# Editing a nanobody against a DjlA N-terminal domain

The target was a co-chaperone DjlA N-terminal domain-containing protein from Cyanophyceae, and the binder was a 118-residue nanobody. Every structure and outcome here came from computation rather than experiment.

Target sequence: MLLFEKAKELLHYSENEQAQDEAIIDLLYLVMLSDKAIKLSEQDFVTDYVSSLDLPSKHSWEFYINAALPKVRTALQSQEKTEALLLDISDRLKHHNLRNLALEVVQELIQVDSTIAVEESALVEKIRQRFGF

Starting nanobody: QVQLQESGGGLVQPGGSLRLSCAASGSSRILFKMGWYRQVPGKERELVATITVNGRTKFADSARGRFTISRGNAKNTVYLQMNNLKPEDTAVYYCWSFGPSRADRETWGQGTQVTVSS

Numbering runs sequentially along each chain, without an antibody scheme.

The nanobody began on a largely helical surface. In CDR1, Arg29 and Ile30 met target Glu108, Phe32 lay against target Phe45, Asp48, Tyr49 and Ser52, and Lys33 paired with target Asp54. In CDR2, Val53, Asn54 and Arg56 reached target Leu101, Asp21 and Tyr13, respectively. CDR3 set Phe98 and Pro100 against the helix carrying target Phe45.

## Variant 1: Arg29Glu and Pro100Leu

Arg29Glu with Pro100Leu scored below the starting design. Arg29 had formed a salt bridge with target Glu108 and a hydrogen bond to the Gln111 backbone, while Pro100 had rested on target Phe45. The variant could not be placed reliably, though repulsion between the new glutamate and Glu108 was a plausible cause.

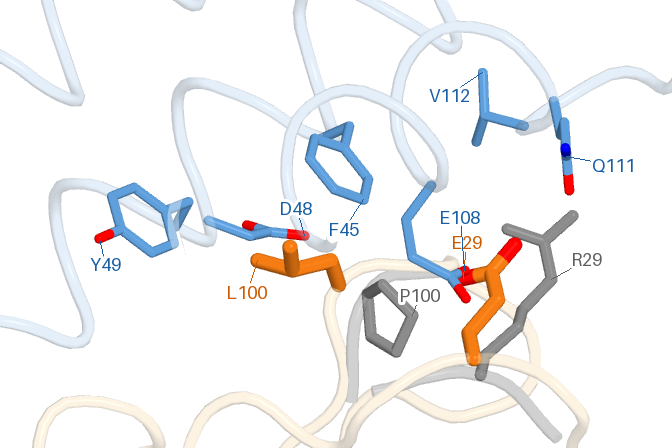
Arg29Glu and Pro100Leu overlaid on the earlier pose near target Glu108 and Phe45, with old side chains gray, new ones orange and target residues blue. The close-ups each come from a single predicted structure, whose polar contacts are dashed; the text follows the consensus of the predictions, so the two can differ.

## Variant 2: Lys33Glu and Asn54Tyr

Combining Lys33Glu and Asn54Tyr scored far below the start, with no dependable pose. Glutamate reversed the charge that had paired with target Asp54, and tyrosine put a bulky ring where asparagine had hydrogen-bonded to target Asp21. Either could have been costly.

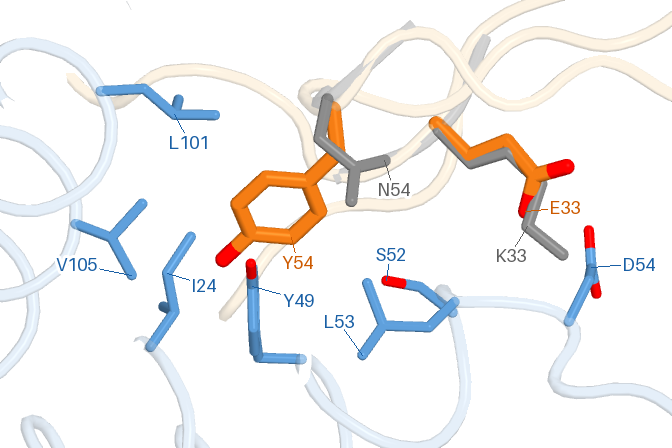
Lys33Glu and Asn54Tyr overlaid on the earlier pose near target Tyr49, Leu53 and Asp54.

## Variant 3: Arg29Phe and Pro100Gly

Arg29Phe plus Pro100Gly scored about level with the start, which was retained. Phe29 found no consistent partner, and Gly100 only grazed the target. The nanobody shifted: Leu31 replaced Phe32 against target Phe45 and Tyr49, and Ile30 reached target Leu101. These new contacts may have offset the losses.

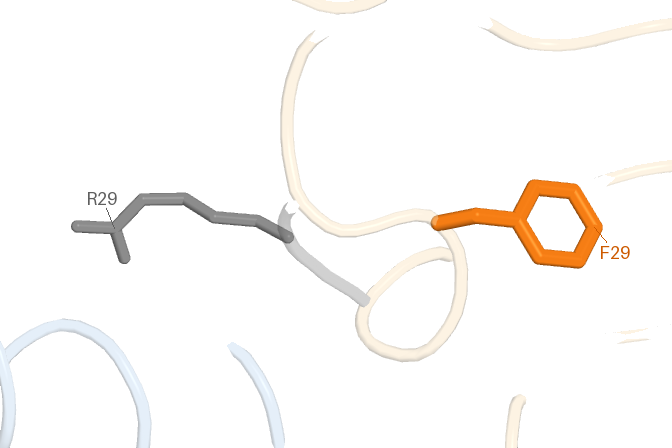
Arg29Phe with the old binder overlaid on the new pose and no target residue close enough to draw.

## Variant 4: Phe32Leu and Lys33Ser

With Phe32Leu and Lys33Ser, the design scored far below the start. Its placement was uncertain, but leucine offered less surface to target Phe45 and Tyr49, and serine could not sustain the salt bridge to target Asp54.

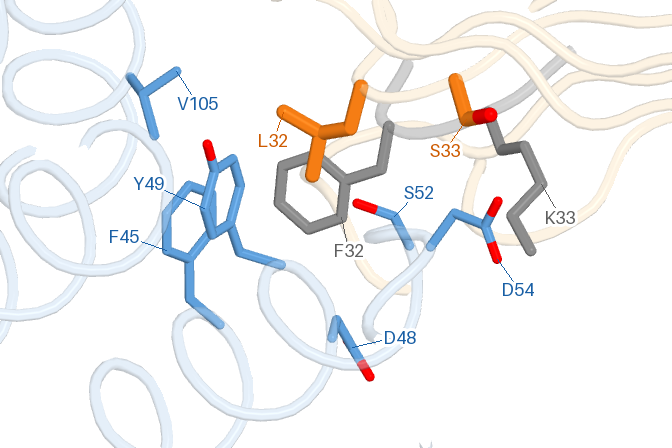
Phe32Leu and Lys33Ser beside target Phe45, Tyr49 and Asp54.

## Variant 5: Phe32Tyr and Arg105Tyr

Phe32Tyr and Arg105Tyr together scored below the start and left the pose unresolved. The added hydroxyl at position 32 may have suited the target's aromatic patch poorly. CDR3's Arg105 had only brushed target Asp48, but its charge was lost too.

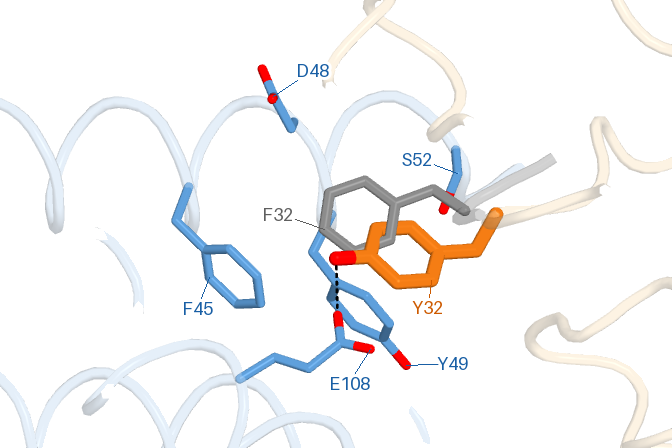
Phe32Tyr near target Phe45, Asp48 and Tyr49.

## Variant 6: Phe32Leu and Pro100Val

The pairing of Phe32Leu with Pro100Val scored below the start, without a trustworthy pose. Both original rings had contacted target Phe45. Their replacements were still hydrophobic, suggesting that shape mattered as well.

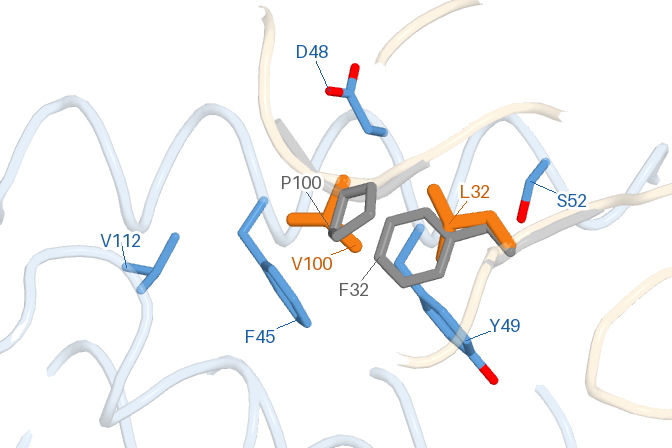
Phe32Leu and Pro100Val overlaid on the earlier pose near target Phe45 and Tyr49.

## Variant 7: Phe32Gln and Phe98Gly

Phe32Gln alongside Phe98Gly scored far below the start. Both phenylalanines had covered target Asp48 and Ser52. No reliable pose emerged, perhaps because a polar amide and a residue with no side chain left that helix poorly covered.

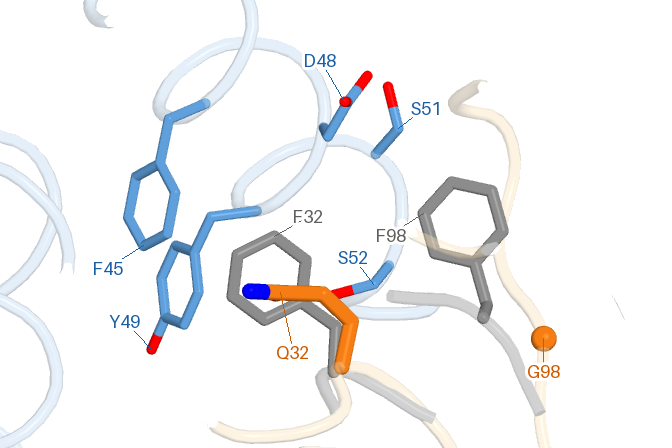
Phe32Gln and Phe98Gly near target Phe45, Asp48 and Ser52.

## Variant 8: Ile30Pro and Asn54Tyr

Carrying Ile30Pro and Asn54Tyr, this variant scored far below the start and could not be positioned with confidence. Ile30 had leaned on target Glu104 and Glu108, and proline may have distorted CDR1. Tyrosine again replaced the amide that bonded to target Asp21.

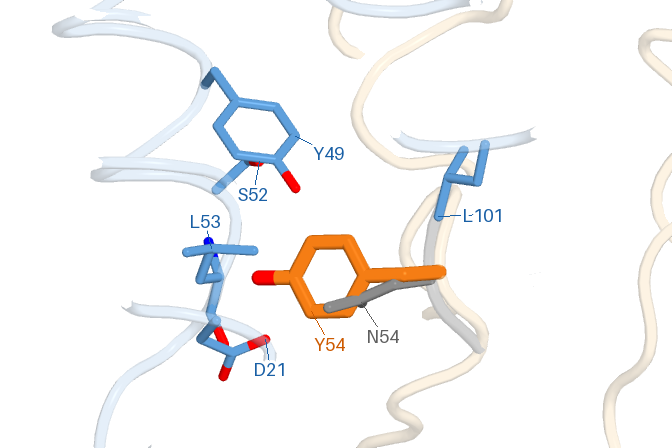
Asn54Tyr overlaid on the earlier pose near target Asp21, Tyr49 and Leu53.

## Variant 9: Ile30Thr and Phe32Tyr

Ile30Thr with Phe32Tyr scored far below the start. Each put a hydroxyl on a nonpolar CDR1 position, the first facing target Glu104 and Glu108, the second Phe45 and Tyr49. Burying those groups may have been unfavorable, though the pose was too uncertain to tell.

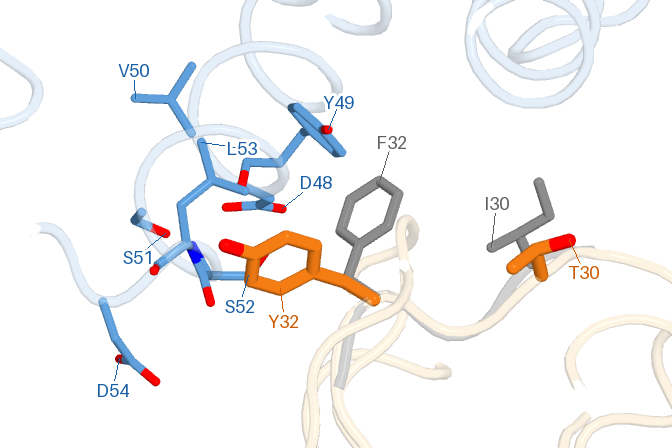
Ile30Thr and Phe32Tyr overlaid on the earlier pose near target Asp48, Tyr49 and Ser52.

## Variant 10: Arg29Lys and Thr52Ala

Arg29Lys and Thr52Ala scored far above the start, and both were carried forward in the best design so far. Lys29 stayed against target Glu108 but lacked arginine's salt bridge and hydrogen bond. Binder Arg102 also lost its salt bridge to target Asp44.

In CDR2, Thr52 had only skimmed target Ser52 and Asp54, whereas Ala52 nestled against target Leu53. Binder Val53 gained contact with target Tyr49, and binder Asn54 with target Leu53. The smaller residue may have let the loop sit closer, although neither edit was tested alone.

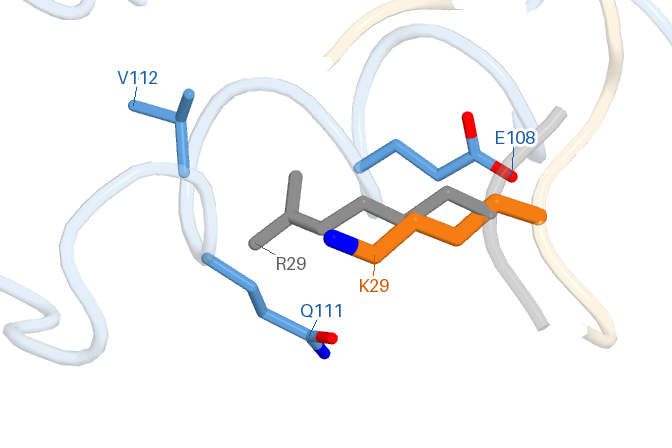
Arg29Lys beside target Glu108, Gln111 and Val112.

## Variant 11: Lys33Tyr and Phe98Leu

Adding Lys33Tyr and Phe98Leu gave a design that scored far below the best design so far, with no convincing pose. Tyrosine could not supply the charge for target Asp54, and leucine removed the flat ring over target Asp48 and Ser52.

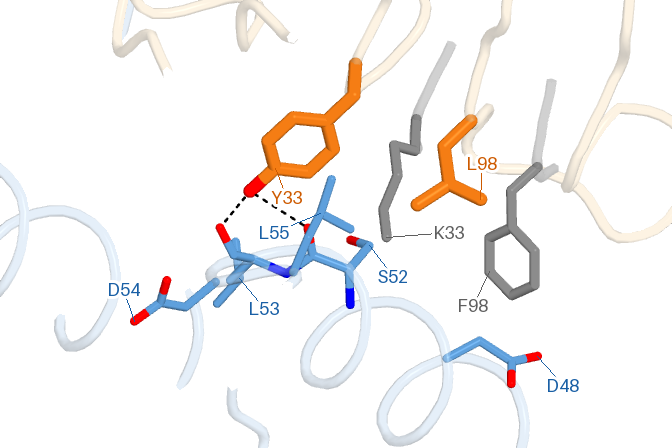
Lys33Tyr and Phe98Leu near target Asp48, Ser52 and Asp54.

## Variant 12: Lys29Phe and Ala52Thr

Lys29Phe with Ala52Thr scored below the best design so far. Phe29 lost lysine's contact with target Glu108, and binder Thr52 lay against target Asp54 instead of Leu53. As in variant 3, which also had Phe29, the nanobody shifted and Leu31 replaced Phe32 on target Phe45. A positive residue at 29 may therefore have helped hold the original pose.

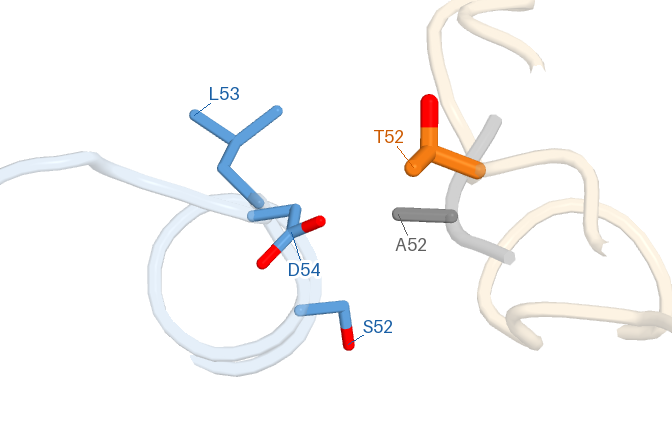
Ala52Thr beside target Ser52, Leu53 and Asp54.

## Variant 13: Phe32Trp and Arg56Lys

Phe32Trp and Arg56Lys together scored far below the best design so far, and the pose was unreliable. Arg56 had by then formed salt bridges with target Glu17 and Asp21 and a hydrogen bond to the target's Leu53 backbone. Lysine kept the charge but probably could not span those partners, while tryptophan may have crowded target Phe45 and Tyr49.

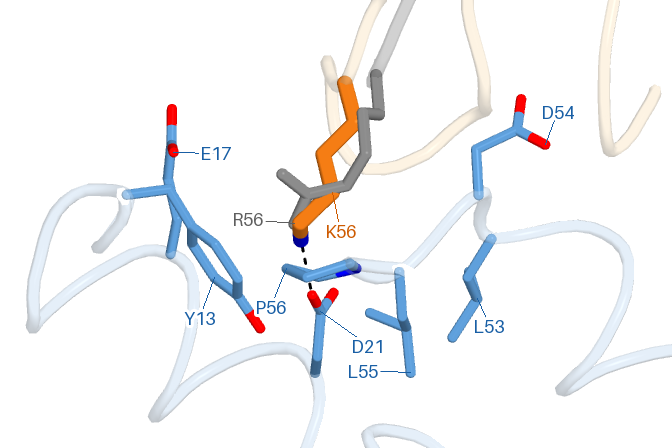
Arg56Lys among target Glu17, Asp21 and Leu53.

## Variant 14: Ser28Thr and Phe98Tyr

The variant with Ser28Thr and Phe98Tyr scored below the best design so far. CDR1's Thr28, like the serine, only grazed target Glu108. Tyr98 kept contact with target Ser52 but lost Asp48, and binder Ile30 stopped packing against target Glu108. The looser fit may explain the decline.

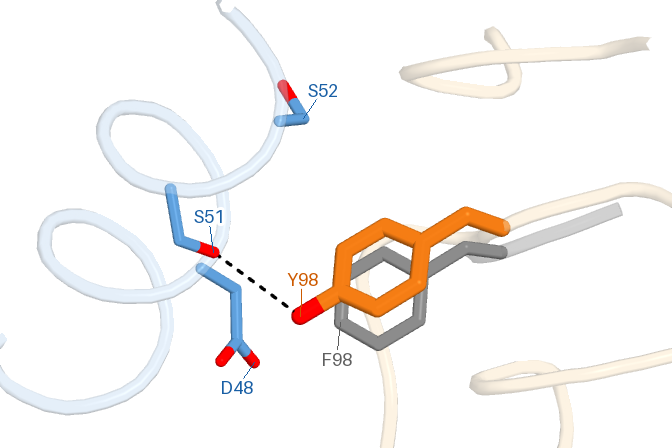
Phe98Tyr beside target Asp48, Ser51 and Ser52.

## Variant 15: Ala52Leu and Asn54Tyr

Ala52Leu plus Asn54Tyr scored far below the best design so far. Both enlarged CDR2 residues that had fitted against target Leu53, and asparagine's bond to target Asp21 was given up. Crowding seemed likely, but no dependable pose was available to show it.

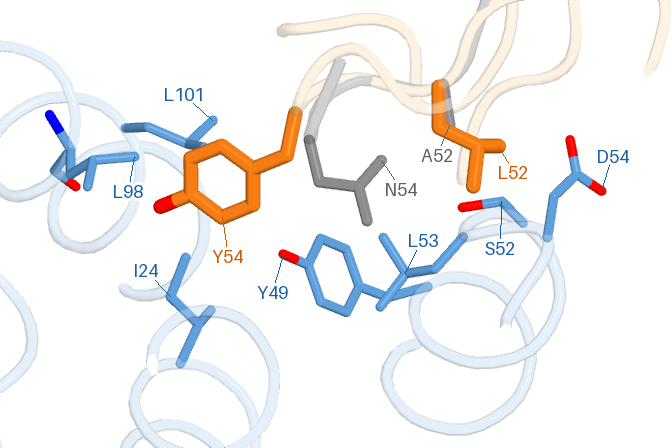
Ala52Leu and Asn54Tyr overlaid on the earlier pose near target Tyr49, Leu53 and Leu101.

## Variant 16: Ile30Leu and Lys58Arg

Ile30Leu and Lys58Arg scored above the best design so far, and both were kept. Leu30 preserved the backbone hydrogen bond to target Glu108 while its packing moved from Glu108 to Glu104. In CDR2, Lys58 had scarcely reached target Asp54, whereas Arg58 lay against it and formed a salt bridge. Framework Lys75 also gained a salt bridge to target Glu104. Better charge pairing plausibly helped, but the edits' contributions were not separated.

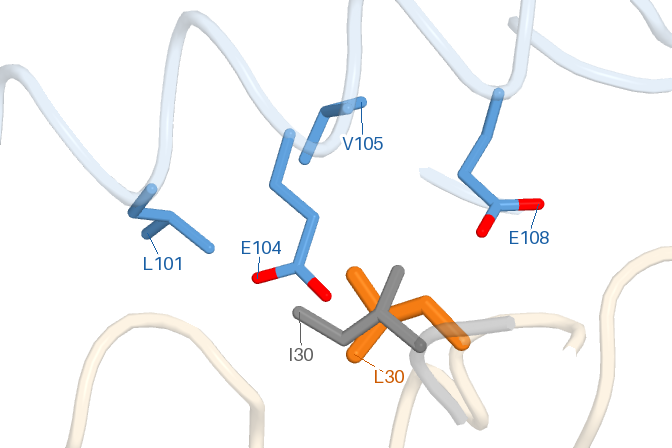
Ile30Leu near target Leu101, Glu104, Val105 and Glu108.

## The resulting design

Variant 16 was the best overall, carrying Arg29Lys, Ile30Leu, Thr52Ala and Lys58Arg. It scored far above the start, with a moderately confident predicted interface.

Final nanobody: QVQLQESGGGLVQPGGSLRLSCAASGSSKLLFKMGWYRQVPGKERELVATIAVNGRTRFADSARGRFTISRGNAKNTVYLQMNNLKPEDTAVYYCWSFGPSRADRETWGQGTQVTVSS

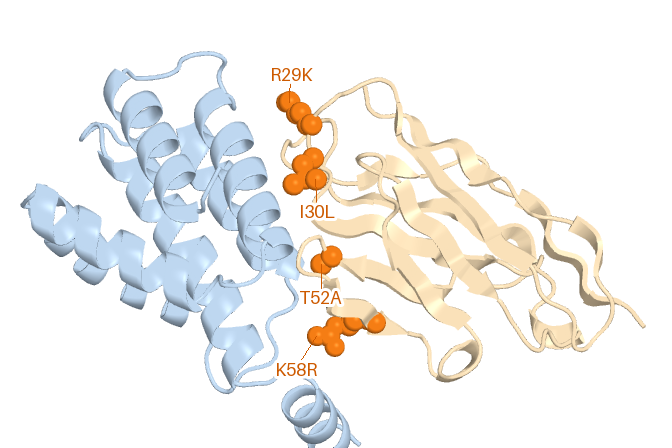
The final complex, with the target pale blue, the binder pale orange and the changed side chains as orange spheres.

## What this target wants from a binder

Because edits came in pairs, single-position preferences remain inferences. The predictions favored a close-fitting nonpolar center: binder Phe32 against target Phe45 and Tyr49, Phe98 over target Asp48 and Ser52, Pro100 on target Phe45, and Val53 against target Tyr49 and Leu101. They also favored a small alanine at binder position 52 and an aliphatic residue at 30.

Around that center, they favored positive or hydrogen-bonding partners for the target's acids. Binder Lys33 and Arg58 met Asp54, Asn54 and Arg56 met Asp21, Lys75 met Glu104 and Glu108, and Arg105 met Asp48. The leading designs also had lysine at 29.

The predictions argued against replacing Phe32 or Phe98, even with similar residues, and against removing the charge at 33. They likewise disfavored glutamate at 29, proline or threonine at 30, lysine at 56, and bulky side chains at binder positions 52 and 54.